# Substitutions in a minibinder against a bacterial anti-sigma factor antagonist

Target, a bacterial anti-sigma factor antagonist: MEIASEKEKDWVVVSVTGRIDAVTAPEFEKALAEQVARGEKNFLLNFIGLDYISSAGLRSILATAQKLKPGGGKMIFSGLRGTVRDIFQISGFATMFKIFDTREDALK

Starting binder: ETFFEFYLDVLEMFVEVKAEENPKHKDAASDLRSVISDYKENPGDESEEDVFEMIFDILKDHPILYRQAKKSYRAWKKAQ

Predicted structure:
């Protein structure tokens, strides 16, 4: 799993490549927590390179989204494909979060 | 993580979010957590079908939660 974070406008863009599974989910959660600790409030999770996400990865997303709520922060997604898109549909996450086809659409 | 546990975990997450939004779901969320916890502690005491039937009974008076549970059940059945 590879994680890259960059600031674009008022958003931190967290791009994940590979798999968020039970082994890598702690690293994913830590990367998000570090951005929260730096004061970032608006998160775009760019999943165009993500091939799989486990329930542990989904819990990390929810936990981070809850941390952002008191400060009026937001979490949105781009590039959901294949199995990851299906997981977001079946978990109900697609009804909880704004999801965009591309990073560009998300940041307009 | 088994496919069955995955579907139970994602359903639990959905129900937890709804219970945070509307307290009327909190008792159902607590009961669901107990069923899932009991399954994880004693796998094999109940069949997966029986576990879902218990879940449907817990959620039957909560249409949004019940609909999601049925969706999870169908997805799990298809993945077998």
């Amino acid at each position: 799993m590879e994680i890259a974070s960059e600031k674009e406008k008022d958003w931190v863009v967290v791009s994940v490549t590979g798999r968020i599974d039970a082994v890598t989910a702690p690293e994913f959660e830590k990367a998000l927590a570090e951005q929260v600790a730096r004061g970032e409030k608006n998160f775009l999770l760019n999943f165009i390179g993500l091939d799989y996400i486990s329930s542990a990865g989904l819990r990390s997303i929810l936990a981070t989204a809850q941390k952002l709520k008191p400060g009026g922060g937001k979490m949105i997604f781009s590039g959901l494909r294949g199995t990851v898109r299906d997981i977001f549909q079946i978990s109900g996450f697609a009804t909880m979060f704004k999801i965009f086809d591309t990073r560009e659409d998300a940041l307009k | 993580e088994t496919f069955f546990e995955f579907y139970l975990d994602v359903l639990e997450m959905f129900v937890e979010v709804k219970a945070e939004e509307n307290p009327k779901h909190k008792d159902a969320a607590s009961d669901l957590r107990s069923v899932i916890s009991d399954y994880k502690e004693n796998p094999g005491d109940e069949s997966e079908e029986d576990v879902f039937e218990m879940i449907f009974d817990i959620l039957k008076d909560h249409p949004i939660l019940y609909r999601q549970a049925k969706k999870s059940y169908r997805a799990w059945k298809k993945a077998q």

All structures and outcomes here were computed, and no affinity was measured.

## Asp9Ser, Phe14Met and Ala75Ser

In the starting binder, Asp9 hydrogen-bonded to the target's Ser55, Phe14 lay against its Gly92 and Met96, and Ala75 touched its Ile90. With these substitutions applied, predicted binding dropped sharply.

Both new serines only grazed the target, while Met14 met target Phe93 and Met96. The binder's Phe6 and Val17 lost contacts too, and its Gln68 lost a hydrogen bond to the Ile90 backbone. The loosening was widespread, and no single substitution could be blamed.

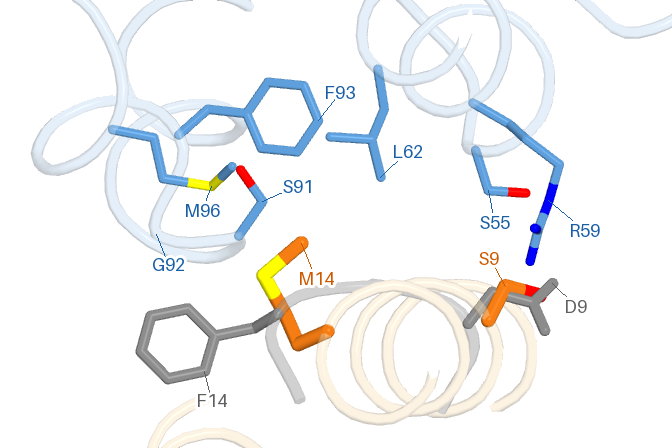
Phe14Met and Asp9Ser near Ser55, Arg59, Gly92, Phe93 and Met96, with old side chains gray, new ones orange and target residues blue. Only one of the repeated predictions is pictured each time, with dashes for its possible hydrogen bonds; the discussion ignores those that don't recur across predictions.

## Asp9Asn

This design changed only Asp9, the binder residue hydrogen-bonded to target Ser55. In silico, affinity rose, and this became the working design.

Asn9 kept both the hydrogen bond and the packing, so the contacts did not explain the gain. Possibly a neutral amide cost less to shield from water than a charged carboxylate.

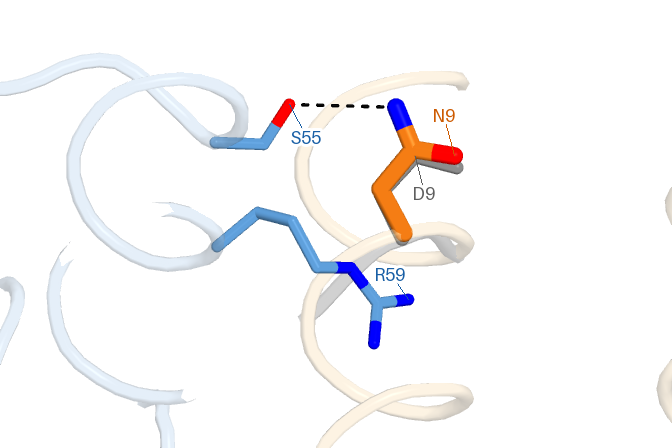
Asp9Asn beside target Ser55 and Arg59.

## Asn9Asp, Val17Ala and Lys71Ile

The binder's Asn9 bonded to target Ser55, Val17 sat against Leu62 and Met96, and Lys71 brushed Gln89 and Ile90. The variant was predicted to bind less avidly than the working design.

Asp9 made no hydrogen bond this time, Ala17 reached only Leu62, and Ile71 skimmed Ile90. Undoing the earlier gain probably contributed, and the smaller alanine may have left hydrophobic surface uncovered.

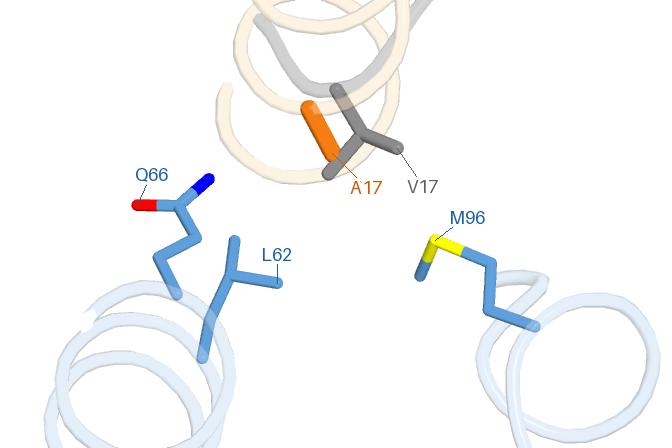
Val17Ala with target Leu62, Gln66 and Met96.

## Glu16Gln

The binder's Glu16 formed a salt bridge with target Arg59. Glu16Gln probably left binding about as tight, by the prediction, and was not kept.

Gln16 made only glancing contact with the arginine. The salt bridge apparently added little, as often happens when water competes for both charges.

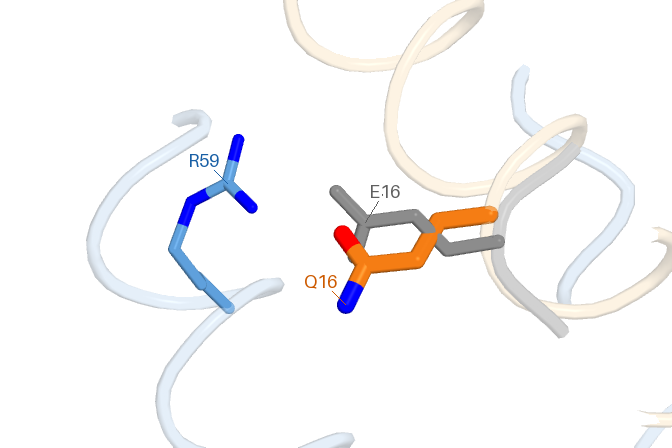
Glu16Gln next to target Arg59.

## Glu1Arg, Val10Thr and Ala75Met

The binder's Glu1 hydrogen-bonded to the backbone and side chain of target Ser55, Val10 rested on Ser91, and Ala75 on Ile90. Following these substitutions, modelled binding was much weaker.

Arg1 found no stable partner, and the binder's Phe6 lost target Ser54, while Thr10 and Met75 kept their neighbours. Losing the glutamate's hydrogen bonds was a plausible cause, though it was not tested alone.

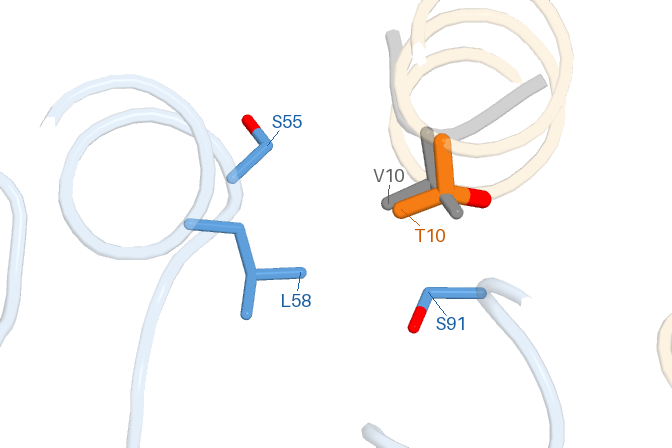
Val10Thr among target Ser55, Leu58 and Ser91.

## Glu1Ala, Glu16Asp and Val17Ala

These substitutions shortened the binder side chains that met target Ser55 (Glu1), Arg59 (Glu16), and Leu62 and Met96 (Val17). Once they were applied, expected binding fell steeply.

The complex could not be modelled reliably, so there were no new contacts to read. Giving up hydrogen bonds and hydrophobic bulk together may have been too much.

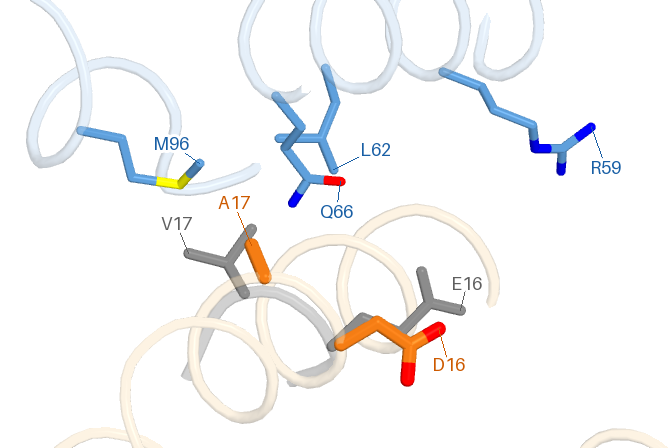
Val17Ala and Glu16Asp with target Arg59, Leu62, Gln66 and Met96.

## Glu1Leu, Glu16Leu and Ala75Ser

Leucines replaced the binder glutamates that engaged target Ser55 and Arg59, and serine replaced the alanine touching Ile90. In silico, affinity was far lower.

The binder's placement was uncertain. Leucine side chains cannot hydrogen-bond, and serine brings a hydroxyl to a greasy neighbour, so any of these changes could have hurt.

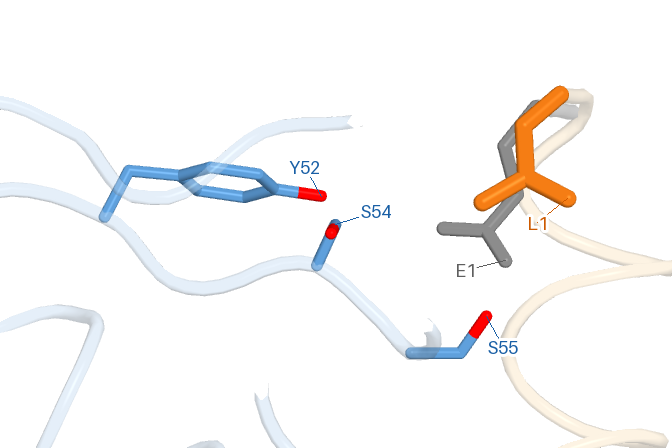
Glu1Leu near target Tyr52, Ser54 and Ser55, with the variant superimposed on the earlier design's pose.

## Ser72Leu

The binder's Ser72, in helix 4, had no lasting contact with the target. The Ser72Leu variant was predicted to bind about as well as the working design, which stayed unchanged.

Leu72 reached target Ile90, but the binder's Tyr7 lost that same residue and Phe6 lost Ser54. The gain and losses may have cancelled.

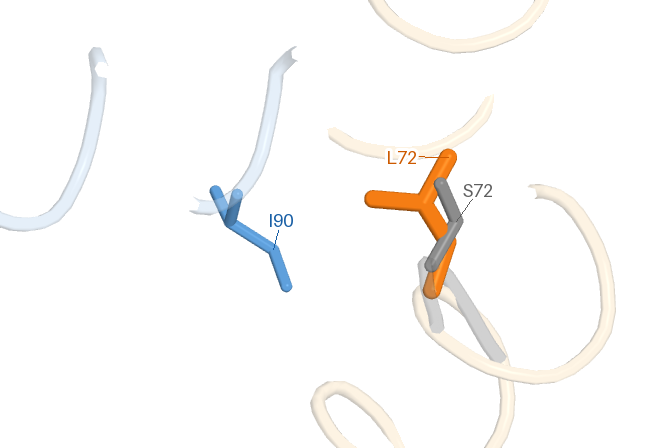
Ser72Leu beside target Ile90.

## Glu1Ser, Phe14Trp and Gln68His

The binder's Glu1 bonded to target Ser55, Phe14 covered Gly92 and Met96, and Gln68 bonded to the Ile90 backbone. According to the prediction, this set probably left the binder holding on far less tightly.

No trustworthy binding mode emerged. Tryptophan might have crowded the surface around Gly92, but the simultaneous changes to hydrogen-bonding residues were equally suspect.

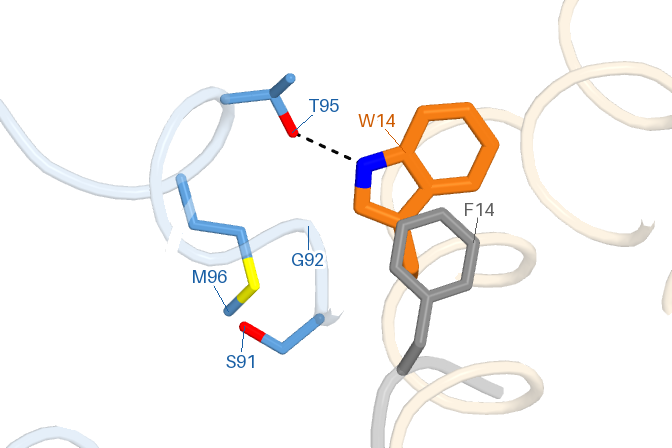
Phe14Trp with target Ser91, Gly92, Thr95 and Met96.

## Met13Leu, Glu20Asp and Ser72Leu

The binder's Met13 lay among target Ser55, Leu58, Arg59 and Leu62, whereas Glu20 and Ser72 had no consistent partners. Following these substitutions, computed binding was stronger, and all three entered the working design.

Leu13 kept Leu58, Arg59 and Leu62, although both it and the binder's Phe6 came away from Ser55. Asp20 lightly touched target Gln66, and Leu72 settled against Ile90. Leucine, less flexible than methionine, may have fitted position 13 at a lower entropic cost. Ser72Leu alone had been neutral, but the credit within this combination could not be divided.

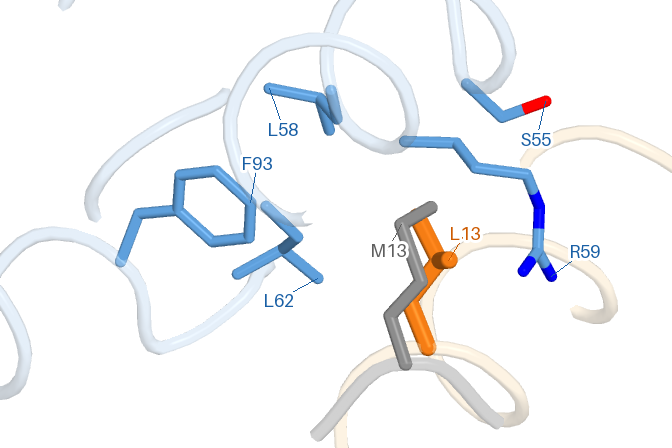
Met13Leu among target Ser55, Leu58, Arg59, Leu62 and Phe93.

## Glu16Gln with Leu13, Asp20 and Leu72 in place

The binder's Glu16 still paired with target Arg59. When Glu16Gln was applied in this background, predicted binding stayed roughly flat, and the glutamate was retained.

Gln16 had no persistent contact at all, which again suggested that the salt bridge was dispensable.

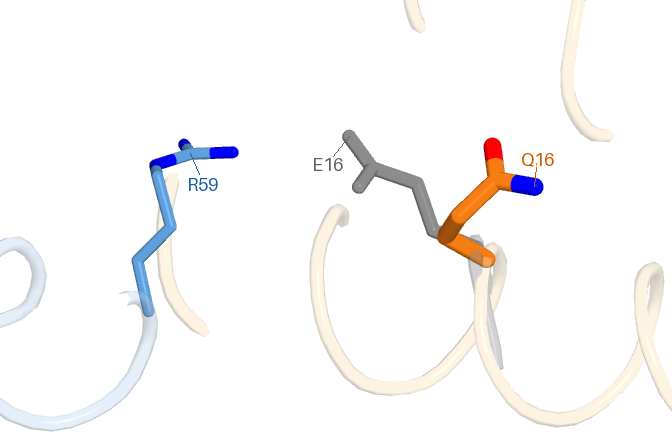
Glu16Gln near target Arg59.

## Phe6Met, Leu13Ile and Leu72Glu

The binder's Phe6 touched target Ser54 and Ile87, Leu13 touched Leu58, Arg59 and Leu62, and Leu72 touched Ile90. In silico, these substitutions lowered affinity greatly.

Met6 kept only Ile87, Ile13 lost Leu58, and Glu72 just brushed Ile90 and Ser91. The binder's Lys71 also lost a hydrogen bond to the Gln89 backbone. Thinner packing and a charge beside Ile90 probably outweighed a salt bridge gained between binder Glu12 and target Arg59.

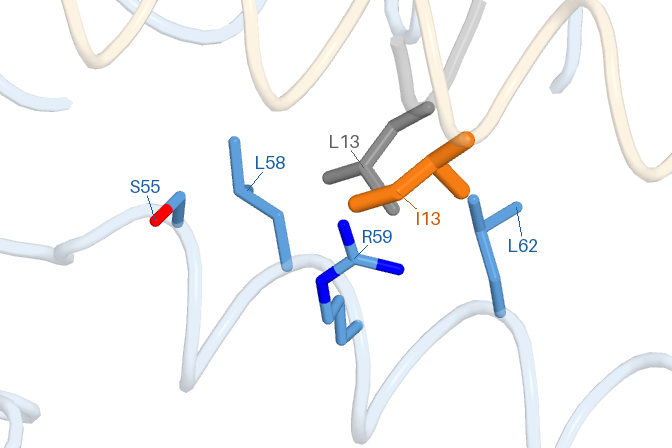
Leu13Ile with target Ser55, Leu58, Arg59 and Leu62.

## Phe14Tyr

The binder's Phe14 rested its ring on target Gly92 and Met96. The Phe14Tyr variant was expected to bind about as well as the working design and was not adopted.

Tyr14 kept the same neighbours. The ring presumably did the work, with the hydroxyl tolerated but adding nothing evident.

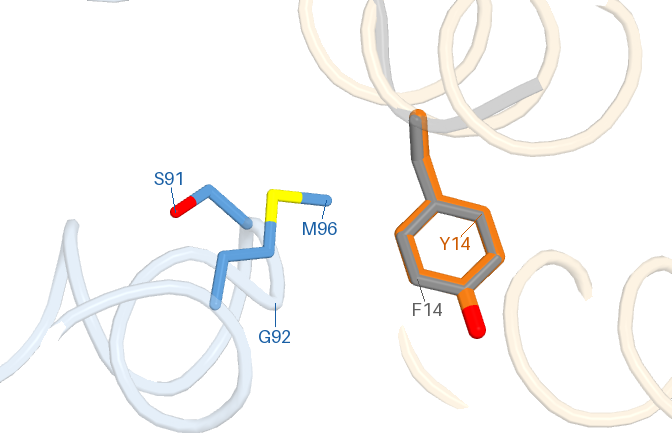
Phe14Tyr by target Ser91, Gly92 and Met96.

## Lys70Leu

The binder's Lys70, in helix 4, made no regular contact with the target. Lys70Leu probably left modelled binding just as tight, and lysine stayed.

Leu70 also failed to reach the target, so its hydrophobic side chain apparently had nothing there to cover.

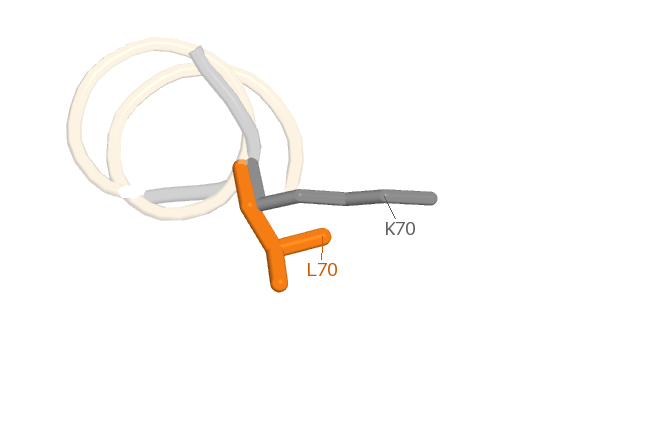
Lys70Leu, with no target residue close enough to draw.

## Leu13Trp

The binder's Leu13 nestled against target Leu58, Arg59 and Leu62. Following Leu13Trp, predicted binding was far weaker.

No dependable complex was obtained, but here a single substitution was responsible. The large, rigid indole probably could not fit a site that had accommodated methionine and leucine.

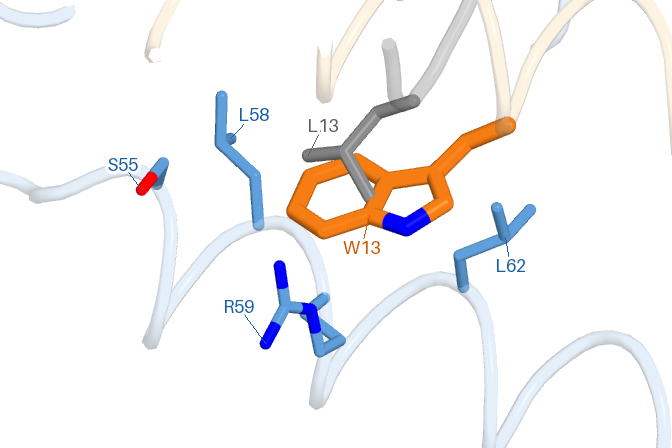
Leu13Trp with target Ser55, Leu58, Arg59 and Leu62.

## Phe3Pro

The binder's Phe3, early in helix 1, had no steady partner on the target. With Phe3Pro applied, computed binding held about level, and the change was not kept.

Pro3 likewise stayed clear of the target. Proline is often tolerated in a helix's first turn, which may explain why it did no evident harm.

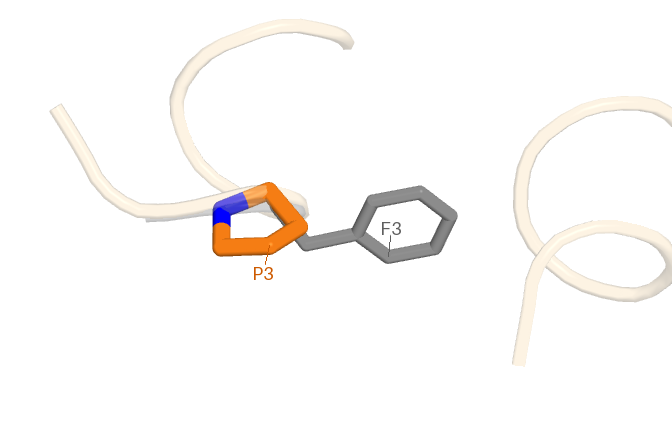
Phe3Pro, with no target residue near enough to show.

## Glu1Asp, Asn9Gln and Leu72Phe

The binder's Glu1 and Asn9 both hydrogen-bonded to target Ser55, and Leu72 leaned on Ile90. In silico, affinity dropped heavily.

The model gave no convincing arrangement of the two proteins. Each substitution preserved the general chemistry but altered length or shape, so the bonds to Ser55 may have needed an exact reach, or Phe72 may have been too bulky.

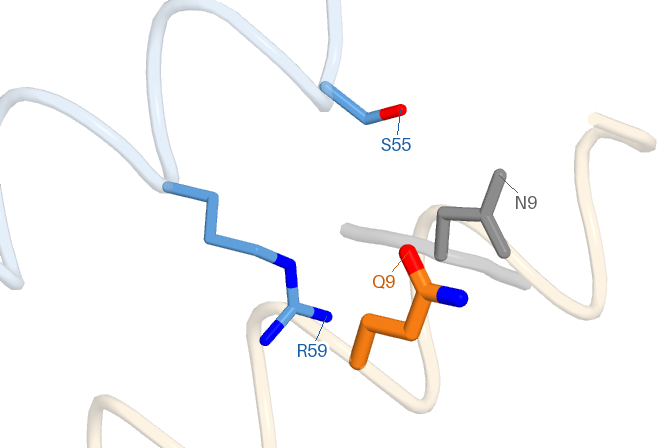
Asn9Gln beside target Ser55 and Arg59.

## Asp45Ala

The binder's Asp45 sat in a loop with no sustained target contact. The Asp45Ala variant was predicted to bind about as well as the working design and was set aside.

Ala45 made no lasting contact either, consistent with a position outside the interface.

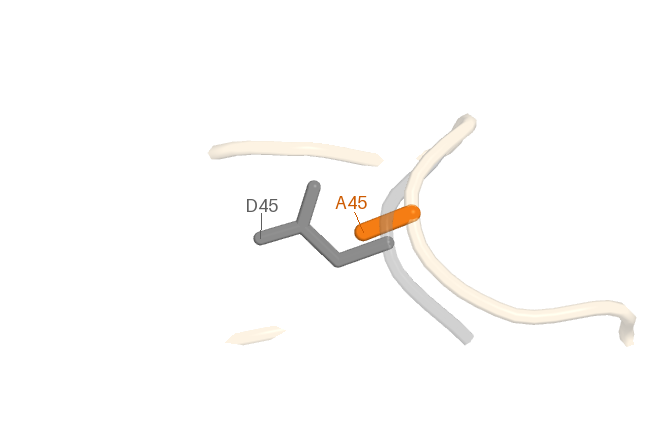
Asp45Ala, with no target residue within drawing range.

## What the predictions favor against this target

The best design carried Asp9Asn, Met13Leu, Glu20Asp and Ser72Leu. It was predicted to bind better than the starting binder, with a confidently modelled interface.

Final binder: ETFFEFYLNVLELFVEVKADENPKHKDAASDLRSVISDYKENPGDESEEDVFEMIFDILKDHPILYRQAKKLYRAWKKAQ

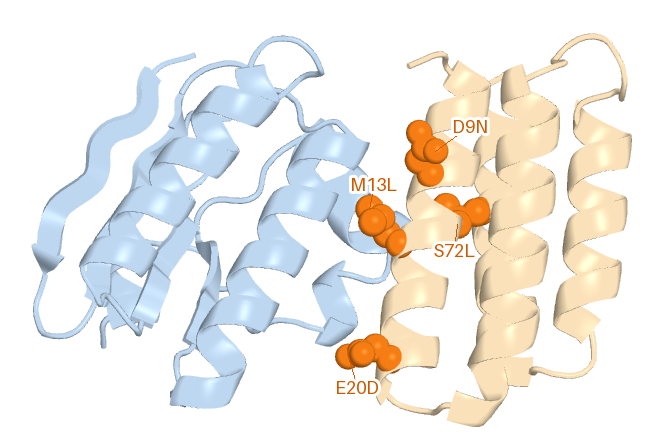
The final complex, with the target pale blue, the binder pale orange and side chains that differ from the start as orange spheres.

The predictions favored hydrogen-bonding partners for target Ser55, supplied by binder Glu1 and Asn9. Neutral asparagine outperformed aspartate at position 9. Every design that replaced Glu1 fared much worse, although each carried other substitutions as well.

Binder helix 1 provided most of the packing. The favored design had a medium-sized aliphatic residue, leucine, at position 13 against target Leu58, Arg59 and Leu62, and an aromatic ring at 14 over Gly92 and Met96, where tyrosine served about as well as phenylalanine. It also retained Phe6 against target Ser54 and Ile87, Val10 against Ser91, and Val17 against Leu62 and Met96.

From helix 4, binder Gln68 and Lys71 bonded to the target backbone at Ile90 and Gln89, respectively. Leu72 covered Ile90, though it brought no gain alone.

The clearest thing to avoid was tryptophan at binder position 13. Shrinking Val17 and placing a charge at 72 were also suspect, but were tested only in combinations. Predicted binding depended little on Glu16's salt bridge to target Arg59, or on the changes tried at binder positions 3, 45 and 70.